# Designing a minibinder for a strand of a putative dehydratase

Let's begin with an aspartate. It sits at the start of a β-strand, with histidines in the loops nearby, and it offers a partner both a negative charge and hydrogen bonds. It belongs to our target, a putative pterin-4-alpha-carbinolamine dehydratase from Actinomycetes.

Here is the target: MASMTDKKQILTPEQITDADLTGWDNKGDHITASFDTGDFATALQLVNLIGESAEEANHHPDITLTYGAVDVALSSHDVGGLTIRDVELARVINDHAKGLNLS

And here is our starting design, a 78-residue minibinder: MSAGSEPIYVYERDGISVVIARMPERGYAVLVEARPADGELIAAHLSFRPRSRAEARRVARRHVRRFRRELRRYRRAA

Structure prediction before any mutation:
């Protein structure tokens, strides 16, 4: 069985489902989540945490910051699909949201 | 923007700003910000996904339209 540790291997829909990414919607070639933060200061905190993790992973999501919400989209444009990089960063982002007491 | 990228497009009008920069590895970064008259940031979009100048401009235009709506909502609530 091919390992999910290959950072450039495109994941199947079943592999994305099995990753159990609470709060993330699979759009086919990208996954998205929206975090309601209640105010702008908390939204900025989440964006800063996401940015730090994105730099550490060398994998950068699209981030939209609006008043009281942060929308995130992840994809692996170099291969035209979803890879383990997207799954791993989505989990890290969920941990950040949990640390800020967000759903 | 990082010190390693240079803007190829800069725009500012009516509280909306756009920066598009060429990134290493054949990509583009798009930053769109909304700031009302006093300069406080109320919305921002950052993307590294565009792979062409045309795609980057399309992303920028979409968020400019969205952020004009956000500015209108902000001004009504203020």
């Amino acid at each position: 069985m091919a390992s999910m540790t290959d950072k450039k291997q495109i994941l199947t829909p079943e592999q994305i489902t099995d990753a159990d990414l609470t709060g993330w919607d699979n759009k086919g070639d990208h996954i998205t989540a929206s975090f309601d933060t209640g105010d702008f200061a908390t939204a900025l905190q989440l964006v800063n945490l996401i940015g730090e993790s994105a730099e550490e992973a060398n994998h950068h999501p699209d981030i939209t910051l609006t008043y009281g919400a942060v929308d995130v989209a992840l994809s692996s444009h170099d291969v035209g699909g979803l890879t383990i990089r997207d799954v791993e960063l989505a989990r890290v982002i969920n941990d950040h949201a949990k640390g800020l007491n967000l759903s | 923007m990082s010190a390693g990228s240079e803007p190829i497009y800069v725009y500012e009008r009516d509280g909306i700003s756009v920066v598009i920069a060429r990134m290493p590895e054949r990509g583009y970064a798009v930053l769109v910000e909304a700031r009302p008259a006093d300069g406080e940031l109320i919305a921002a979009h950052l993307s590294f996904r565009p792979r062409s100048r045309a795609e980057a401009r399309r992303v920028a235009r979409r968020h400019v339209r969205r952020f004009r709506r956000e500015l209108r909502r902000y001004r009504r609530a203020a």

Our structures are predictions, and every verdict on binding is computed from them rather than measured.

That aspartate is the target's D62. The binder lays its fourth strand alongside, pairing the backbones of its A44 and L46 with the target's L65 and I63. The following loop brings the binder's R49 to D62, while its first helix reaches the target's T64, T66 and D71. We compare each variant with the parent, meaning the best design so far. Mutations are always in the binder.

## 1. H45E and R49Q

We start with H45E, in the pairing strand, and R49Q, in the loop. The variant is expected to be a weaker binder.

In the parent, H45 hydrogen-bonds to the target's T64 and the backbone of I63. R49 forms a salt bridge with the target's D62, hydrogen-bonds to S75 and lies against H77. The variant has no reliable predicted pose. Adding an acid and removing a positive charge near D62 looks unfavorable, but this pair alone cannot tell us which matters.

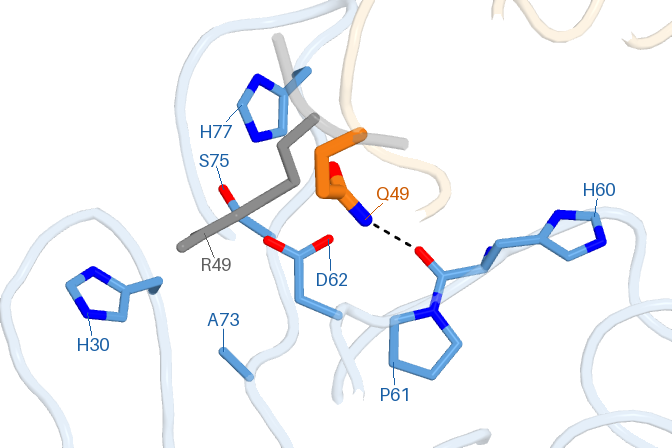
R49Q near the target's H60, D62, S75 and H77, with the old side chain in gray, the new one in orange and target residues in blue. Here and below, any dashes link polar atoms that lie close in one sampled model; the text counts only contacts that most of the models share.

## 2. F48L

Next comes F48L, in the same loop, and it is predicted to be tolerated.

The phenylalanine rests against the target's H60, and leucine does too, although the backbone hydrogen bond to D62 drops out. Apparently this spot does not require an aromatic ring. With nothing gained, we keep the parent.

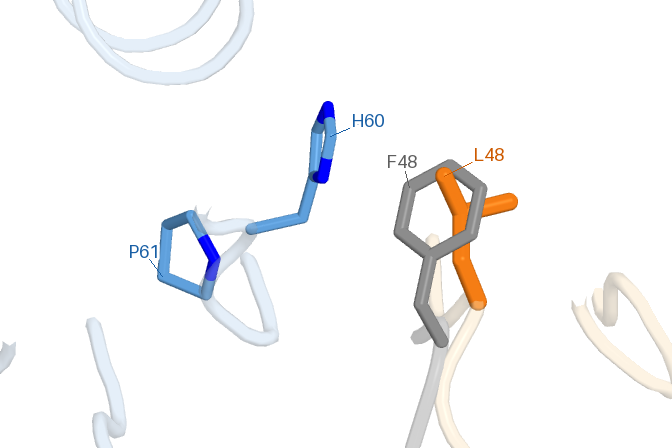
F48L beside the target's H60 and P61.

## 3. R49Y

Now take R49Y, which is expected to hurt.

Tyrosine replaces the flexible, charged arm that reaches the target's D62, S75 and H77, and the complex can no longer be modelled with confidence. Perhaps a broad, rigid ring fits poorly among these polar groups.

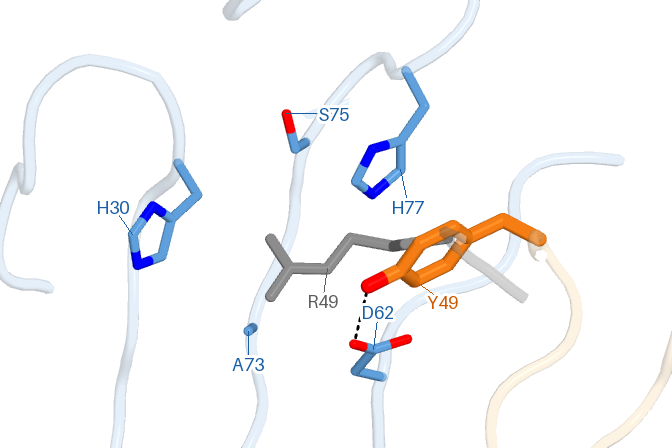
R49Y among the target's H30, D62, S75 and H77.

## 4. L41K

For L41K, in the loop before the pairing strand, the expectation is a weaker binder.

The parent's leucine leans on the target's F40, a simple hydrophobic contact. With lysine, the binder finds no convincing position. A charged tip is plausibly a poor substitute against that ring.

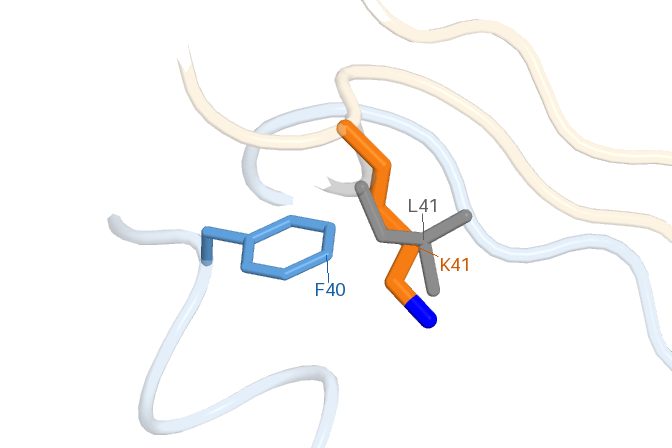
L41K next to the target's F40.

## 5. R49Y and E55Q

Here R49Y comes with E55Q, in the first helix. The combination is predicted to be damaging.

E55 only grazes the target's H77, whereas R49 is engaged with D62, S75 and H77. Once more the pose is uncertain. Tyrosine alone does the same, so all we learn about E55Q is that it offers no rescue.

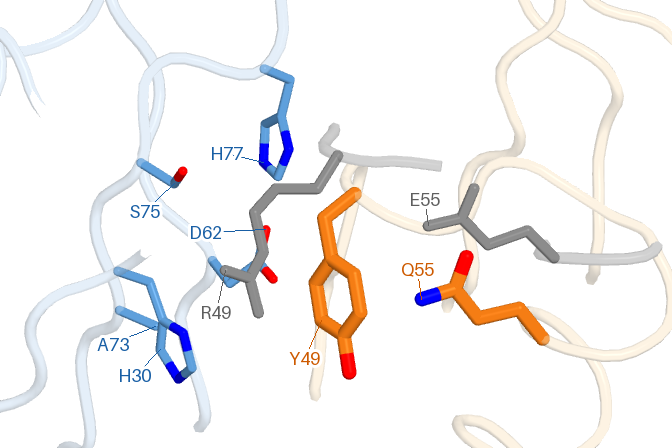
R49Y and E55Q, shown with the target's H30, D62, S75 and H77.

## 6. R49Q

What about R49Q by itself? It is expected to bind about as well as the parent, which we retain.

Glutamine gives up the salt bridge to the target's D62 and the bond to S75. It still lies against D62 and H77, however, and it adds a hydrogen bond to the backbone of H60. So the charge seems dispensable here, provided a flexible polar side chain takes over. That also shifts our suspicion in variant 1 toward H45E, though we never see it alone.

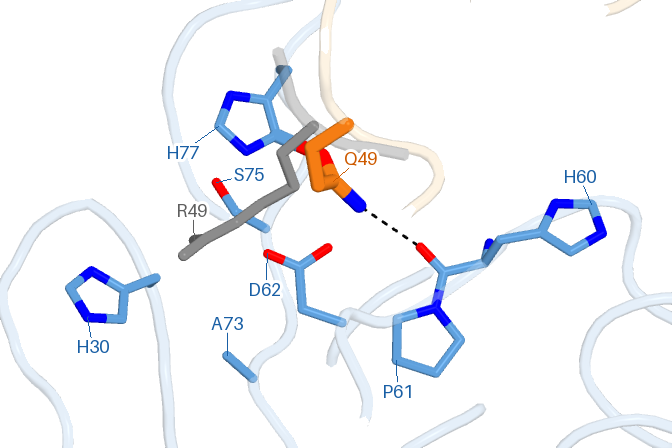
R49Q with the target's H60, P61, D62 and H77 around it.

## 7. A43Y and L46V

Two strand mutations, A43Y and L46V, are together predicted to be tolerated.

Tyrosine touches the target's T66, just as alanine does. Valine, a good strand former, preserves leucine's backbone pairing with the target's I63. The side chains change size, but the contacts stay as they are, and so does our parent.

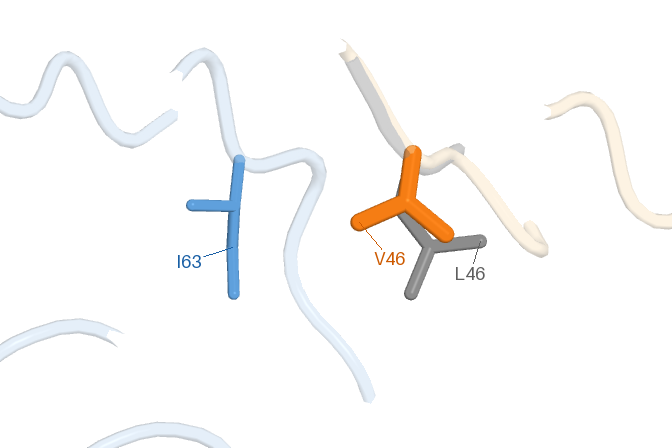
L46V opposite the target's I63.

## 8. A44R and H63L

We now combine A44R, in the strand, with H63L, in the first helix. This is expected to be a much weaker binder.

A44 pairs with the backbone of the target's L65, while the binder's H63 only brushes T64. No dependable pose remains. A long, charged arginine might crowd the hydrophobic surroundings of L65, but we cannot separate its effect from the leucine's.

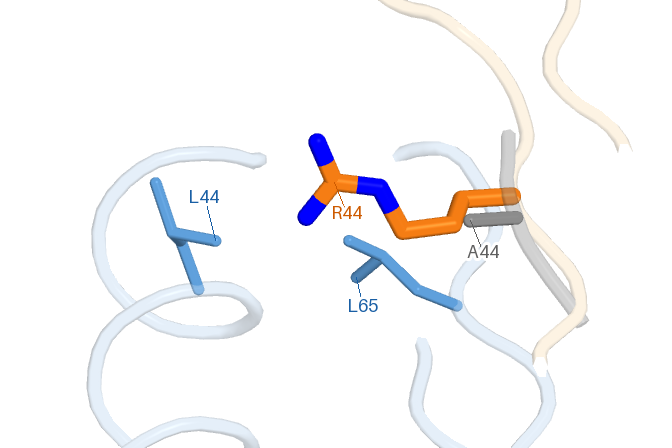
A44R near the target's L44 and L65.

## 9. A44P and F48Y

The pair A44P and F48Y is predicted to be severely damaging.

The parent uses these positions to pair with the target's L65 and to contact H60 and D62. The variant cannot be placed confidently. Proline has no backbone NH and tends to distort strands, making it the likelier cause, although the tyrosine may contribute.

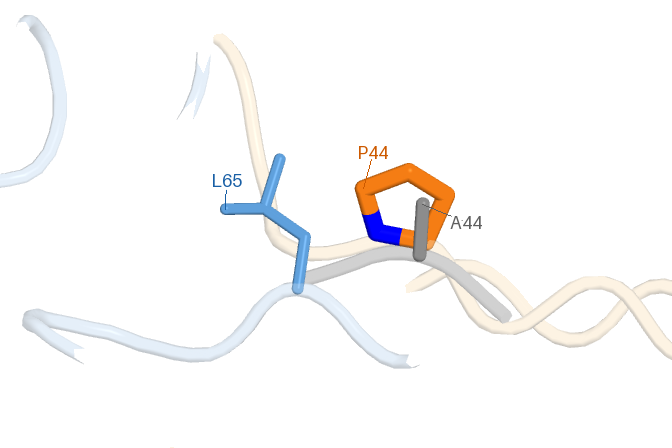
A44P across from the target's L65.

## 10. H63R

Turning to the helix, we try H63R, and it is expected to hurt.

The binder's histidine makes only glancing contact with the target's T64, yet with arginine the predicted pose becomes unreliable. So faint a contact does not explain the result.

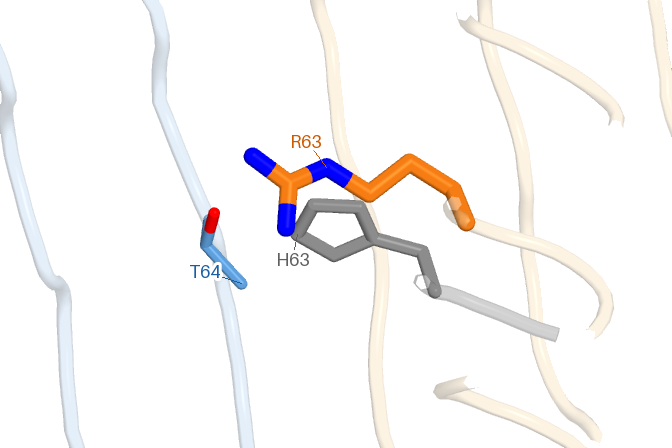
H63R close to the target's T64.

## 11. H45F

With H45F, back in the strand, we expect a weaker binder.

Histidine hydrogen-bonds to the target's T64 and the backbone of I63. Phenylalanine keeps a ring but has no side-chain atoms for those bonds, and no trustworthy pose emerges. Remember that the glutamate variant also loses its pose. Histidine's particular mix of shape and hydrogen bonding may be what suits this position.

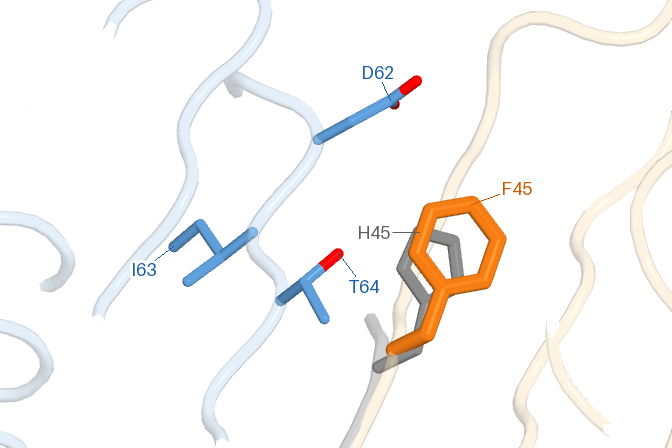
H45F facing the target's D62, I63 and T64.

## 12. S47G

S47G, at the end of the strand, is predicted to be advantageous.

Serine touches and hydrogen-bonds to the target's D62, while glycine hardly reaches it. But look at the neighbors. The binder's R49 loses its salt bridge with D62 and now lies against the target's H30, hydrogen-bonding to it. The binder's R51 comes to rest on H77. Farther back, its L41 and A43 ease away from the target's F40 and T66.

Glycine's flexibility may let the loop settle more comfortably, outweighing the lost contacts. This variant becomes the parent.

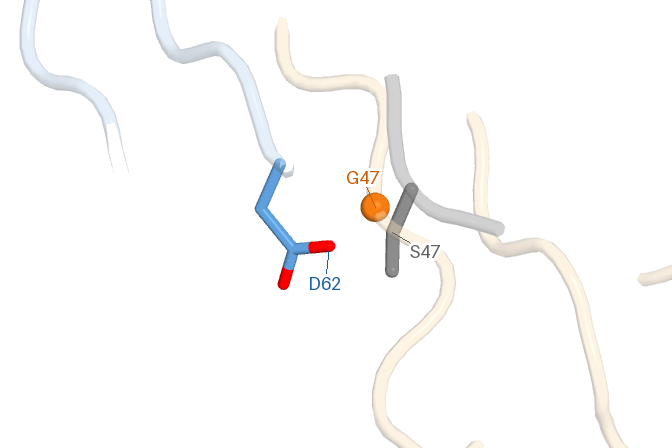
S47G beside the target's D62.

## 13. L46W and F48K

On either side of that glycine we introduce L46W and F48K. The result is expected to be a much stronger binder.

Leucine contributes backbone pairing with the target's I63. Tryptophan keeps that and also packs against the target's V47 and I63, so its large ring probably covers hydrophobic surface that leucine and valine leave unused. Lysine gives up phenylalanine's contact with H60 but retains the backbone bond to D62, and the binder's R49 gains a backbone bond to D62 as well.

The tryptophan is the tempting explanation, but neither mutation is tested alone. We carry both forward.

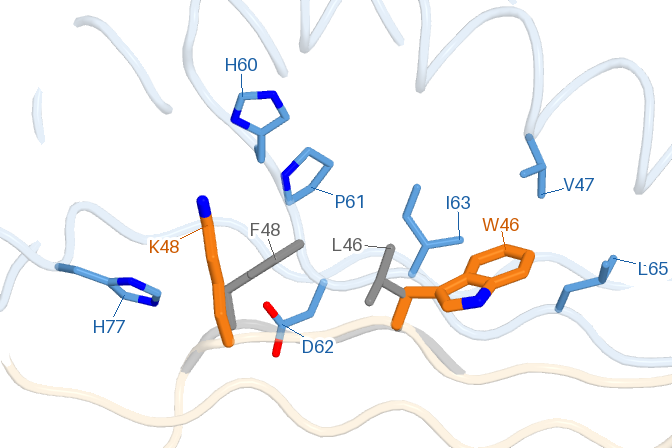
L46W and F48K, with the target's V47, H60, D62 and I63.

## 14. R26L and F67L

Next are R26L, in a loop, and F67L, in the first helix. Together they are expected to hurt.

Position 26 has no lasting contact with the target before or after. F67 rests on the target's T64, and leucine fails to hold that contact. The binder's W46 also loses its packing against the target's V47. The phenyl ring may help hold the whole interface in position, though an indirect effect of R26L remains possible.

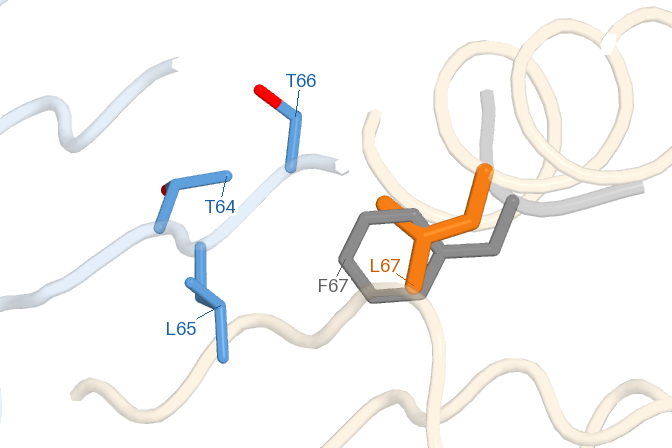
F67L near the target's T64, L65 and T66.

## 15. I42E

I42E, near the start of the pairing strand, is predicted to be highly damaging.

Isoleucine skims the target's F40, L65, T66 and Y67, and glutamate still skims all but L65. That small difference hardly accounts for so large an effect. A charge may be costly beside these largely hydrophobic residues, or the binder's own strand may depend on isoleucine.

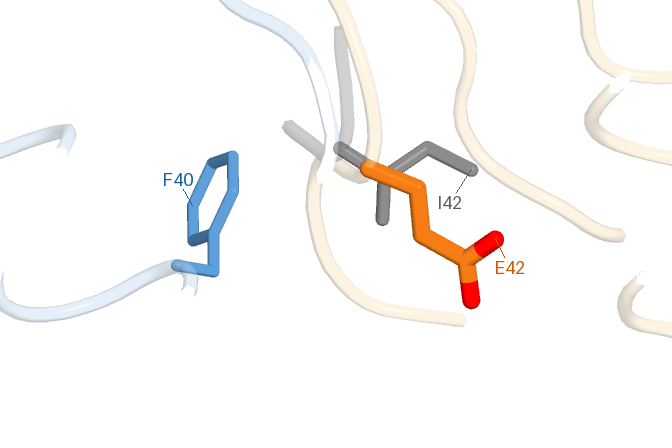
I42E alongside the target's F40.

## 16. R66K and F67Q

Two neighboring helix mutations, R66K and F67Q, give what is expected to be a weaker binder.

R66 forms a salt bridge with the target's D71. Lysine keeps the charge but, perhaps for lack of reach, only brushes D71, T64 and T66. Glutamine loses the contact that F67 makes with T64. The binder's H63 moves against T64, while its R49 loses the backbone bond to D62. Either mutation could be responsible, and we keep the parent.

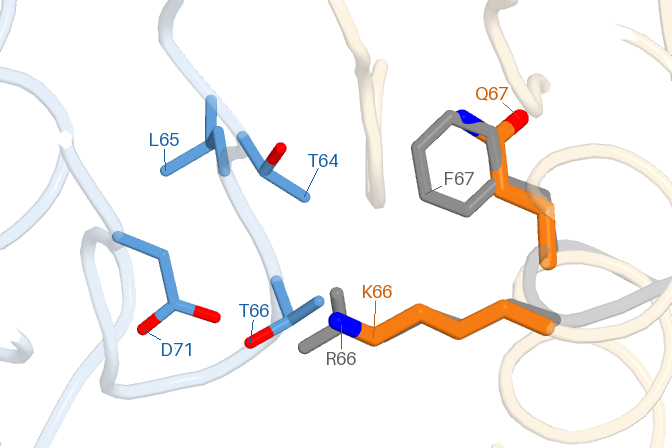
R66K and F67Q opposite the target's T64, T66 and D71.

## What this target wants

Our best design is variant 13, which carries L46W, S47G and F48K. It is expected to be a much stronger binder than the starting design, and its interface is predicted with confidence.

Here is its sequence: MSAGSEPIYVYERDGISVVIARMPERGYAVLVEARPADGELIAAHWGKRPRSRAEARRVARRHVRRFRRELRRYRRAA

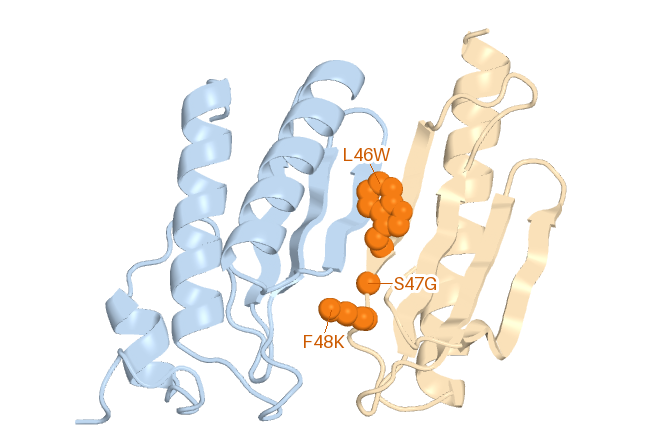
The whole final complex, with the target in pale blue, the binder in pale orange and the side chains that differ from the start as orange spheres.

First, the predictions favor strand pairing, with binder positions 44 and 46 bonded to the backbone of the target's L65 and I63. Keep the small alanine at 44, and keep histidine at 45 to hydrogen-bond with T64. They favor a large aromatic side chain at 46, covering the target's V47 and I63, though we see that gain only alongside lysine at 48.

Second, they favor glycine at binder position 47 and a loop whose backbone, at 48 and 49, bonds to the target's D62. Position 48 accepts quite different side chains, while 49 seems to want a flexible polar one. In the final design, R49 lies against the target's H30, D62 and H77, hydrogen-bonds to H30 and forms a salt bridge with D29.

Third, they favor keeping the binder's helix as it is, with R66 bridging to the target's D71, F67 on T64 and E70 on T66.

As for what to avoid, the predictions argue against lysine at binder position 41, glutamate at 42, phenylalanine at 45, tyrosine at 49 and arginine at 63. On the less certain evidence of paired mutations, they also discourage proline or arginine at 44, glutamate at 45, and giving up R66 or F67.